Nanobody variants against 3-hydroxydecanoyl-[acyl-carrier-protein] dehydratase

Target sequence: MLMFDRITHISEGGGASGKGEIIAELDIKPDLWFFNCHFETDPVMPGCLGLDAMWQLIGFHLGWLGGPGRGRALGSGEVKFSGQVTPDAKLLTYRIDLRRVIQRKLYMGIGDGRMDVDGKEIYHAKSLRVGLFTSTENF

Starting nanobody (VHH) sequence: QLQLVESGGGLVQAGGSLRLSCTASGSADYMGWFRQGPGKEREFVAVINLSRPSTYYVDSVKGRFTISRDNAKNTLYLQMNSLKSEDTAVYYCAAFDFRIGEFDPYWGKGTRVTVSS

A model of the two together, with the target as the first chain:
Amino acid sequence: MLMFDRITHISEGGGASGKGEIIAELDIKPDLWFFNCHFETDPVMPGCLGLDAMWQLIGFHLGWLGGPGRGRALGSGEVKFSGQVTPDAKLLTYRIDLRRVIQRKLYMGIGDGRMDVDGKEIYHAKSLRVGLFTSTENF
Amino acid sequence: QLQLVESGGGLVQAGGSLRLSCTASGSADYMGWFRQGPGKEREFVAVINLSRPSTYYVDSVKGRFTISRDNAKNTLYLQMNSLKSEDTAVYYCAAFDFRIGEFDPYWGKGTRVTVSS
Repeated sequence: MLMFDRITHISEGGGASGKGEIIAELDIKPDLWFFNCHFETDPVMPGCLGLDAMWQLIGFHLGWLGGPGRGRALGSGEVKFSGQVTPDAKLLTYRIDLRRVIQRKLYMGIGDGRMDVDGKEIYHAKSLRVGLFTSTENF
Repeated sequence: QLQLVESGGGLVQAGGSLRLSCTASGSADYMGWFRQGPGKEREFVAVINLSRPSTYYVDSVKGRFTISRDNAKNTLYLQMNSLKSEDTAVYYCAAFDFRIGEFDPYWGKGTRVTVSS
């Protein structure tokens, strides 16, 4: 279940810490699947989907660096949600700043993420952690 | 498992063109091309969203390379124009599926492109 439409920027040395950055966008349309099931009379994007998108982007970055294996979200620190995404919004923007990237036998990334709706920050998560695991070792 | 098979690599003179193909055994959320030159790390070339058409290219290939998809044939293409010697590499097709809390990257075995001057 993909939670972003396009990558608009990715770098190995960018971002606030110089350890990597990835920026992605999702076009909001009233017919997005989650508006119909969450909830018909007050449709909003569930906050957990924003968190999952941020984990997906860190995983994409690790794969982009050449990491083998299957990606798993390992956790997050503080998560703060200060707004809602409704069907009349137009654009979500996700920004990830990597703070640590491990590229040994295990690829792991730790970073901070934010989600903006129409240019206004409504969600951030600290210390998002994602690892890439080979199928025989991980599950 | 999603299988990816690349083809279309070969020897081409600088300034020439080449089209790579990648046939996928199933669907994915994103597909793209990566490359690894002699003695270099694997690097990103281009990706395309398969559900909502959008593309992203590394700066070094913008204006020269075009990624596209034929949904009916389940085939990804990379049209490479104005080739340079630095484009010499093994080109890998990649696909990415995303799920809640996970994602699965898939890689082809690669096709070699050699650009001679």

The site on the dehydratase included its N-terminal stretch from Met1 to Ile10 and a helical surface bearing Asp52, Phe60, Gly63 and Trp64. A glycine-rich loop, Gly66 to Gly69, led into the strand from Arg70 to Ala73, and Val130 to Leu132 supplied another strand.

All structures and binding outcomes here were computed by a model, and none was measured experimentally. Residues are numbered sequentially along each chain, without an antibody scheme. Each step altered the working design, meaning the best variant up to that point.

Step 1. With F96W applied in the binder's CDR3 loop, binding was predicted to weaken. Tryptophan offered a larger ring and a hydrogen-bond donor, but neither the start nor the variant could be placed reliably on the target, so no contacts explained the decline. The start remained the working design.

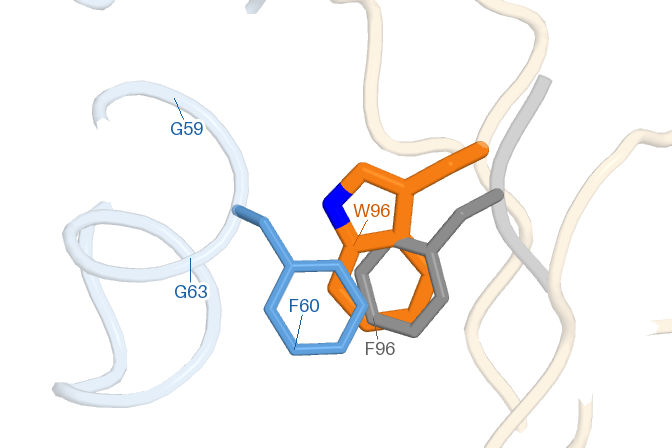
F96W is shown near target Gly59, Phe60 and Gly63, with the old side chain gray, the new one orange and target residues blue. The close-ups each come from a single predicted structure, whose polar contacts are dashed; only those that persist from model to model count as bonds in the text.

Step 2. The variant carrying R52Y in CDR2 and F103H in CDR3 was modelled as a looser binder than the working design. One replacement removed a positive charge and the other made a hydrophobic ring smaller and more polar. The binding position remained uncertain, leaving the cause open, and both were dropped.

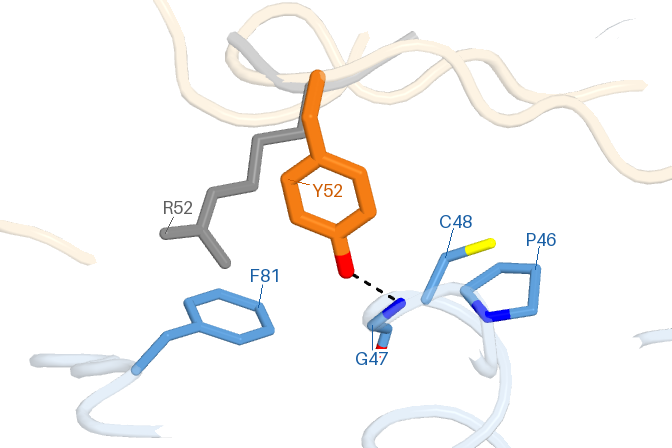
R52Y is shown near target Pro46, Cys48 and Phe81, with the old binder laid onto the new pose.

Step 3. After F98Y in CDR3, the binder was expected to bind about as before. Adding a hydroxyl to the ring did not settle the nanobody into a dependable orientation, so there were no contacts to compare. The binder kept Phe98.

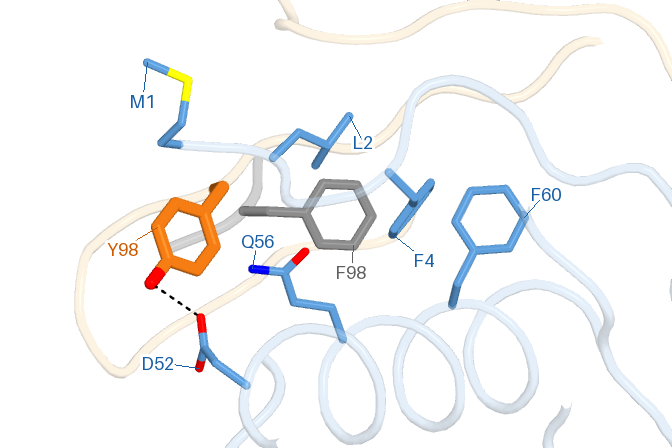
F98Y is shown with target Met1, Leu2, Gln56 and Phe60.

Step 4. Following F96M and I100Y, both in CDR3, the complex showed greatly improved predicted binding. A well-defined interface appeared, with the binder's Met96 against target Phe60 and Gly63 and its Tyr100 against target Cys48 and Asp52. Flexible methionine may have adapted to the helix, and tyrosine may have suited a partly polar patch, but their contributions were not separated. Both entered the working design.

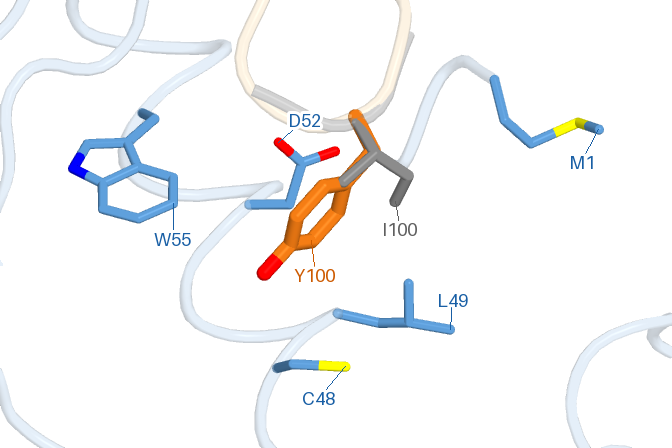
I100Y is shown with target Cys48, Asp52 and Trp55.

Step 5. Computed affinity following Y30I in CDR1 and F103T turned out far lower. The binder's Tyr30 had covered target Leu2, Phe4 and Phe60 and hydrogen-bonded to the Asp5 backbone. Its Phe103 had rested on target Gly59, Gly71, Val130 and Leu132, with a main-chain bond to Gly71. The variant had no reliable placement, perhaps because short, branched side chains could not fill the space left by the rings. Neither replacement was kept.

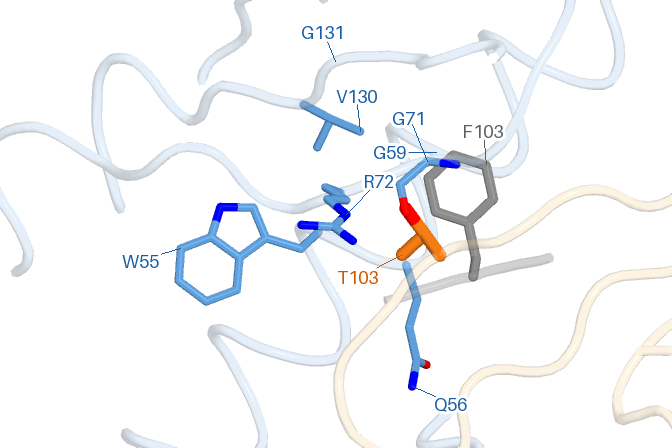
F103T is shown with target Gly59, Gly71 and Val130.

Step 6. Introduced alone, R52G gave a predicted affinity that was severely compromised. The binder's Arg52 had formed a salt bridge with target Asp5, despite lying near the like charge of target Lys29. With glycine, the complex lost its defined arrangement. The salt bridge probably outweighed the repulsion, although added loop flexibility could also have hurt. Arginine stayed.

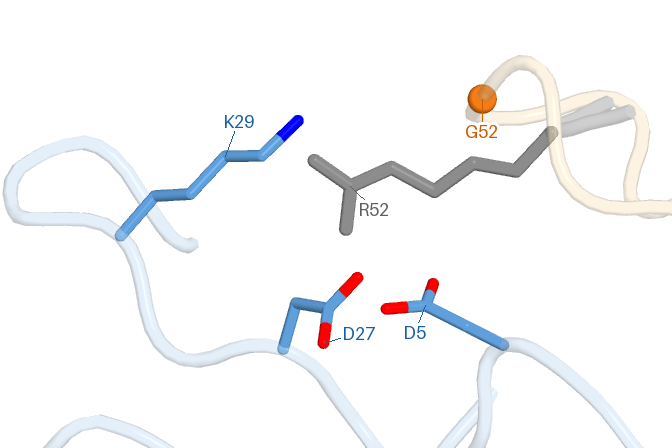
R52G is shown with target Asp5, Asp27 and Lys29.

Step 7. When D29E in CDR1 and E102T in CDR3 were applied, binding was predicted to weaken. The binder's Glu29 only grazed target Leu2, where aspartate had packed, and its Thr102 gave up a salt bridge to target Arg72. Binder Phe98 also lost its main-chain bond to target Met1. New packing between binder Asp104 and target Arg70 apparently did not compensate, and the pair was discarded.

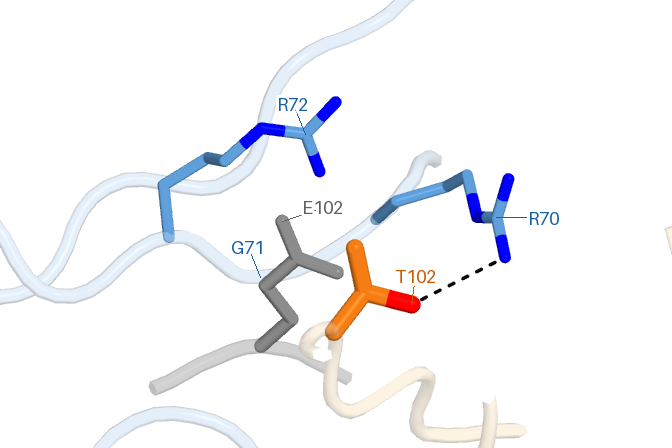
E102T is shown with target Arg70, Gly71 and Arg72.

Step 8. The variant with P53G in CDR2 and M96W was modelled as far tighter and became the working design. Binder position 53 made no lasting contact in either form, while Trp96 lay on target Phe60 without methionine's contact to Gly63. The nanobody shifted, so that its Tyr30 hydrogen-bonded to the target's Ile7 backbone and its Phe44 made a backbone hydrogen bond with target Glu12. A freer CDR2, the larger ring or both may have driven this. Tryptophan had fared worse in step 1, suggesting that its value depended on the surrounding sequence.

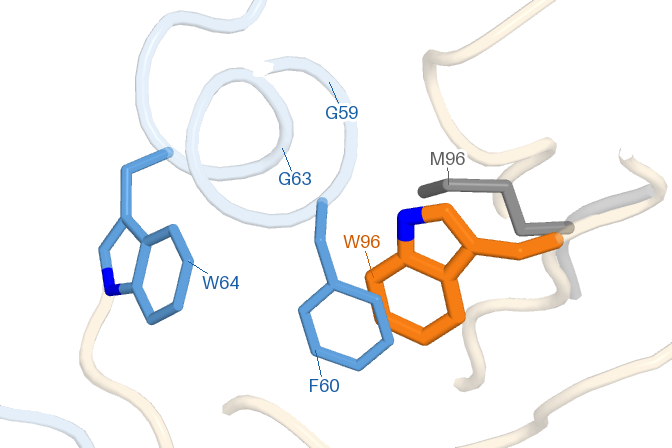
M96W is shown with target Phe60, Gly63 and Trp64.

Step 9. After Y30F and Y100I, the binder was expected to bind much more loosely. Its Phe30 still covered target Leu2, Phe4 and Phe60 but lost both packing and the hydrogen bond at Ile7. Binder Tyr100 had only brushed target Arg72 in this pose, and isoleucine found no stable partner. The missing hydroxyl at position 30 therefore seemed the likelier cause, though binder Phe44 also left target Ile10 and Glu12. Both tyrosines were retained.

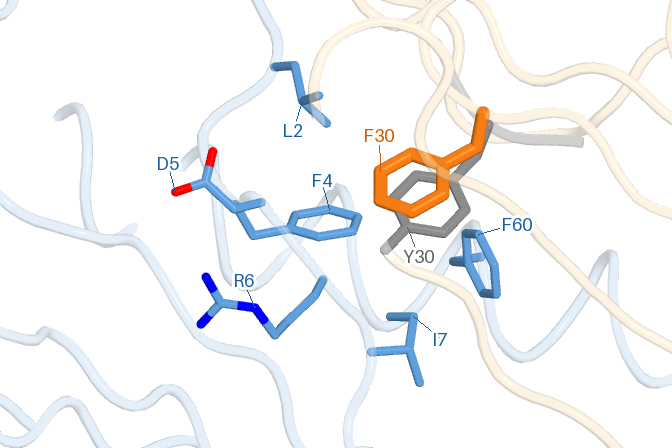
Y30F is shown with target Leu2, Phe4, Ile7 and Phe60.

Step 10. Following Y56V, at the edge of CDR2, and F103M, the modelled complex showed badly impaired binding. The binder's Tyr56 had lain along target Ile7 to Ile10 and hydrogen-bonded to the Ile10 backbone, while its Phe103 had contacted target Trp55, Gln56, Arg72, Ala73 and Val130. No trustworthy pose remained. Valine was plausibly too short to span the strand, and methionine may have substituted poorly for a rigid ring. Both were rejected.

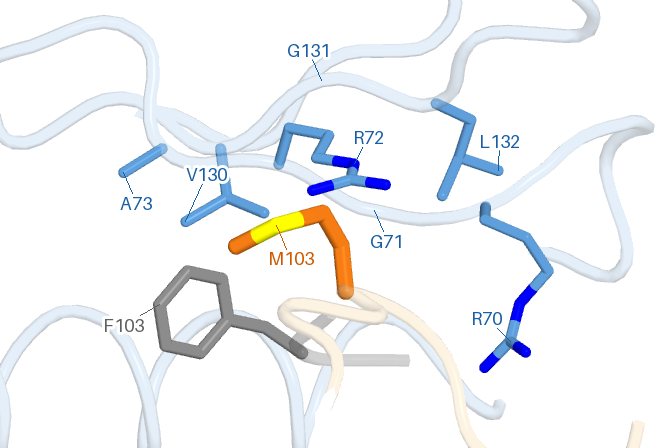
F103M is shown near target Gly71, Arg72 and Val130, with the variant laid onto the earlier design's pose.

Step 11. Predicted affinity following Y30F and V47I, just before CDR2, came out far lower. Binder Ile47 touched target Phe60 as valine had, but binder Phe30 lost target Ile7 and Phe60 and lay toward Asp5 and Arg6. The main-chain bond from binder Phe103 to target Gly71 also disappeared. A second large decline involving Y30F strengthened the case for the hydroxyl without isolating it. The working design stood.

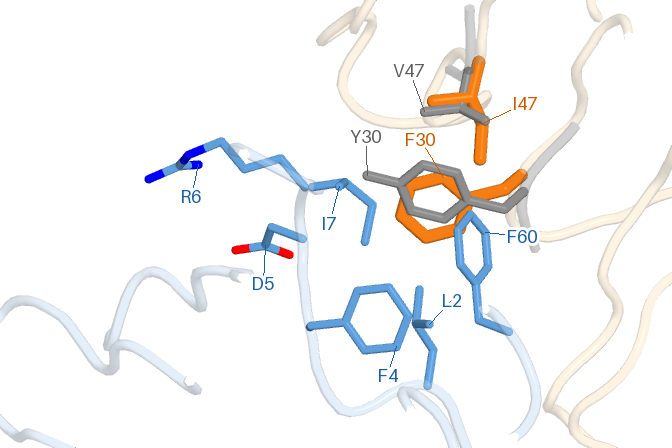
Y30F and V47I are shown with target Phe4, Asp5, Ile7 and Phe60.

Step 12. Introduced into CDR2, R52H and T55Y sharply reduced the computed affinity. The binder's Arg52 had paired with target Asp5, whereas its Thr55 had scarcely reached target Ile7. The variant could not be positioned with confidence. Shorter, mostly neutral histidine probably failed to sustain the salt bridge, consistent with step 6, although tyrosine's bulk may have contributed. Neither was carried forward.

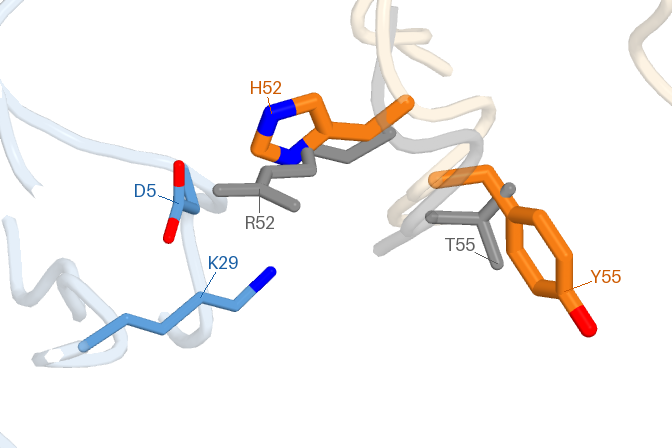
R52H and T55Y are shown with target Asp5 and Lys29.

Step 13. With P105V applied near the end of CDR3, binding was predicted to strengthen greatly. Proline had contacted only target Gly63. Valine also reached Gly67, Pro68 and Leu132 and formed a main-chain hydrogen bond with target Gly69. Proline lacks a backbone NH, so restoring that donor alongside a compact hydrophobic side chain plausibly explained the gain. The pose shifted, and binder Trp96 gained a hydrogen bond to the target's Phe60 backbone as binder Phe44 left target Ile10 and Glu12. Val105 joined the working design.

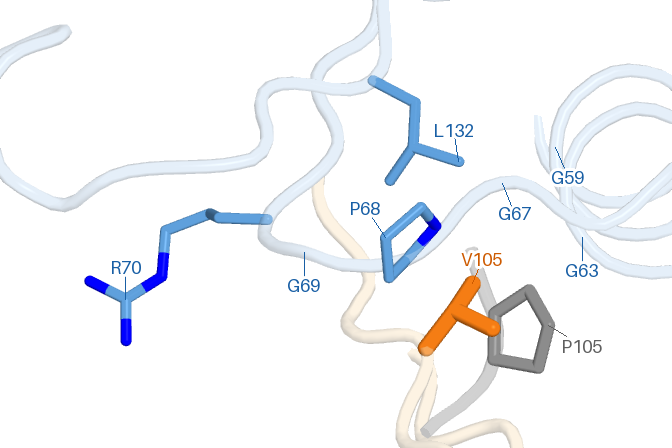
P105V is shown with target Gly63, Pro68, Gly69 and Leu132.

Step 14. The variant with W96T and D104E in CDR3 was modelled as far looser. Binder Glu104 preserved aspartate's salt bridge to target Arg70, but binder Thr96 kept none of tryptophan's contacts with target Phe60, Gly63 and Trp64. The bond from binder Tyr30 to target Ile7 also went. Loss of the large ring was the more plausible cause, and both replacements were dropped.

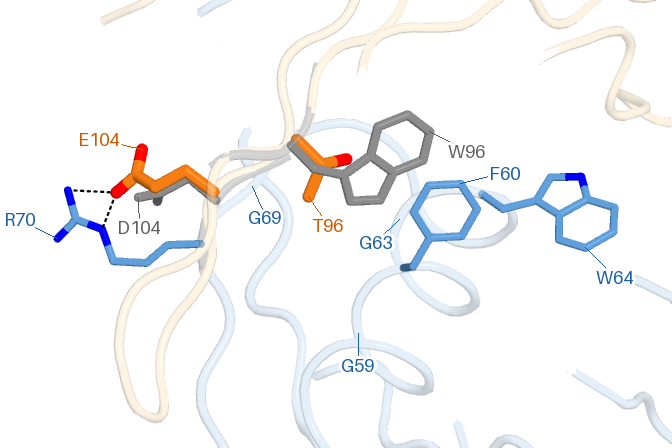
W96T and D104E are shown with target Phe60, Gly63, Trp64 and Arg70.

Step 15. After S54E in CDR2, the binder was expected to bind much as before. Serine had hydrogen-bonded to the target's Asp5 backbone, and glutamate exchanged that bond for a salt bridge with target Arg6. The two interactions may have been of similar worth, especially with the new negative charge beside acidic Asp5. The working design kept Ser54.

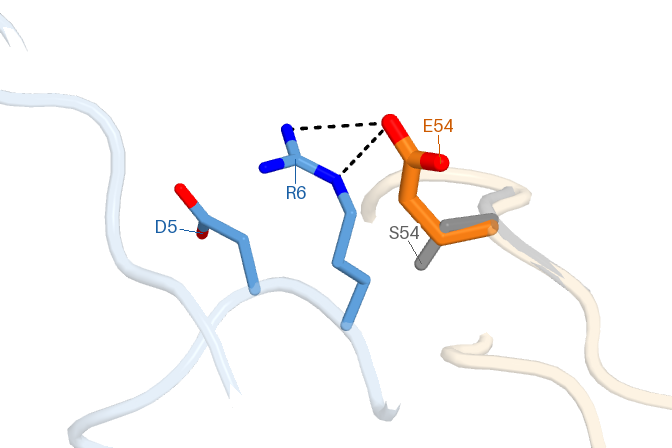
S54E is shown with target Asp5 and Arg6.

Step 16. Following N49M in CDR2 and Y100E, the complex showed impaired predicted binding. Binder Met49 touched target Leu2 and Asp5 but lacked asparagine's hydrogen bond to the Asp5 backbone. Binder Glu100 left target Cys48 and Asp52 and only skimmed Trp55, possibly repelled by the aspartate. Hydrogen bonds from binder Gly101 to target Asp52 and from binder Tyr30 to target Ile7 were also lost. Either replacement could have been responsible, and neither was kept.

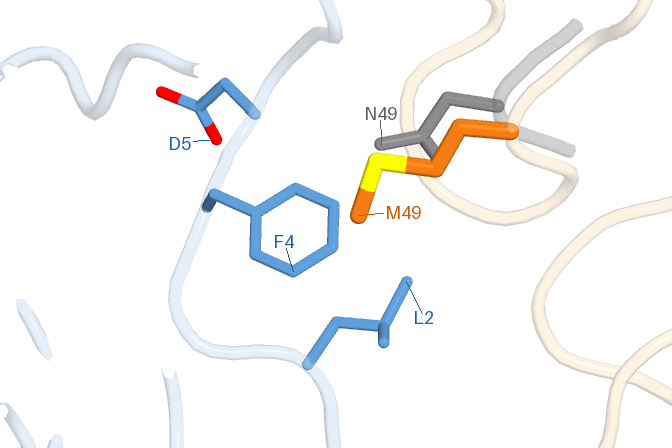
N49M is shown with target Leu2, Phe4 and Asp5.

Step 17. Computed affinity following Y100I alone turned out about unchanged. Isoleucine made only glancing contact with target Asp52, where tyrosine had lain against both Cys48 and Asp52. That packing seemed dispensable in this background, which pointed further toward Y30F in step 9 and cautioned against crediting tyrosine for step 4. The binder kept Tyr100.

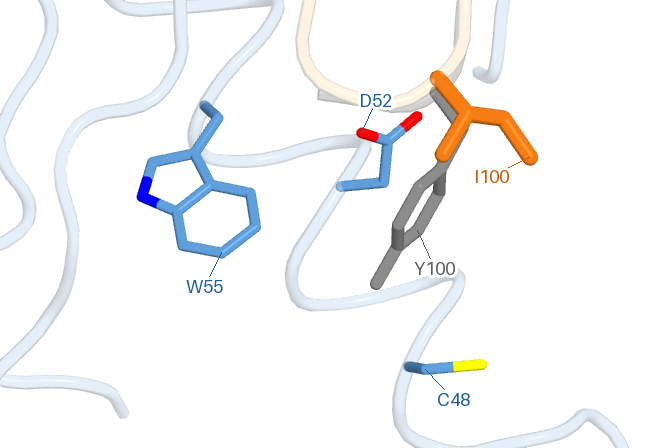
Y100I is shown with target Cys48, Asp52 and Trp55.

The best design overall came from step 13 and differed from the start by P53G, F96W, I100Y and P105V. It had a confidently modelled interface and far better predicted binding than the start.

Final sequence: QLQLVESGGGLVQAGGSLRLSCTASGSADYMGWFRQGPGKEREFVAVINLSRGSTYYVDSVKGRFTISRDNAKNTLYLQMNSLKSEDTAVYYCAAWDFRYGEFDVYWGKGTRVTVSS

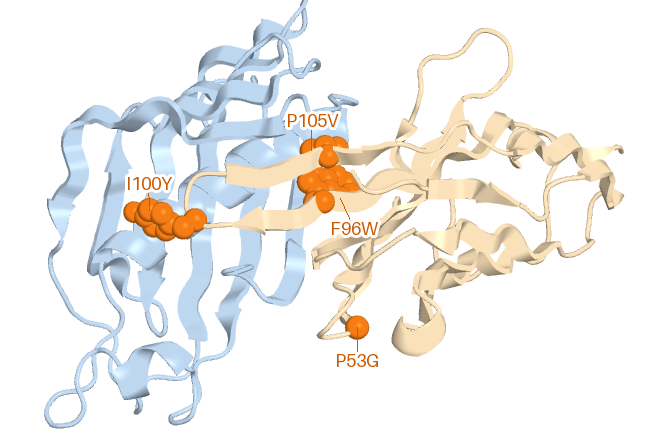
The whole final complex is shown with the target pale blue, the binder pale orange and the side chains that differ from the start as orange spheres.

Against this target, the predictions favored hydrophobic packing combined with hydrogen bonds to the target's backbone. The clearest evidence, from single replacements, supported a binder arginine at 52 to pair with target Asp5, and valine at 105, with its free backbone NH, against the glycine-rich loop. Paired replacements suggested keeping the binder's Tyr30 for packing and its bond to target Ile7, its Tyr56 along the N-terminal strand, and its Phe103 over target Gly59, Gly71, Val130 and Leu132. Binder Trp96 suited the helix around target Phe60 in designs that also carried Gly53, though it did not help the start.

The predictions tolerated glutamate at binder position 54 and isoleucine at 100. They disfavored removing the charge at 52, proline at 105, and combinations that shrank the aromatics at 30, 56, 96 or 103, even by just the Tyr30 hydroxyl. More tentatively, they favored keeping the binder's Asn49 and Glu102 and avoiding an acid at position 100, next to the target's Asp52.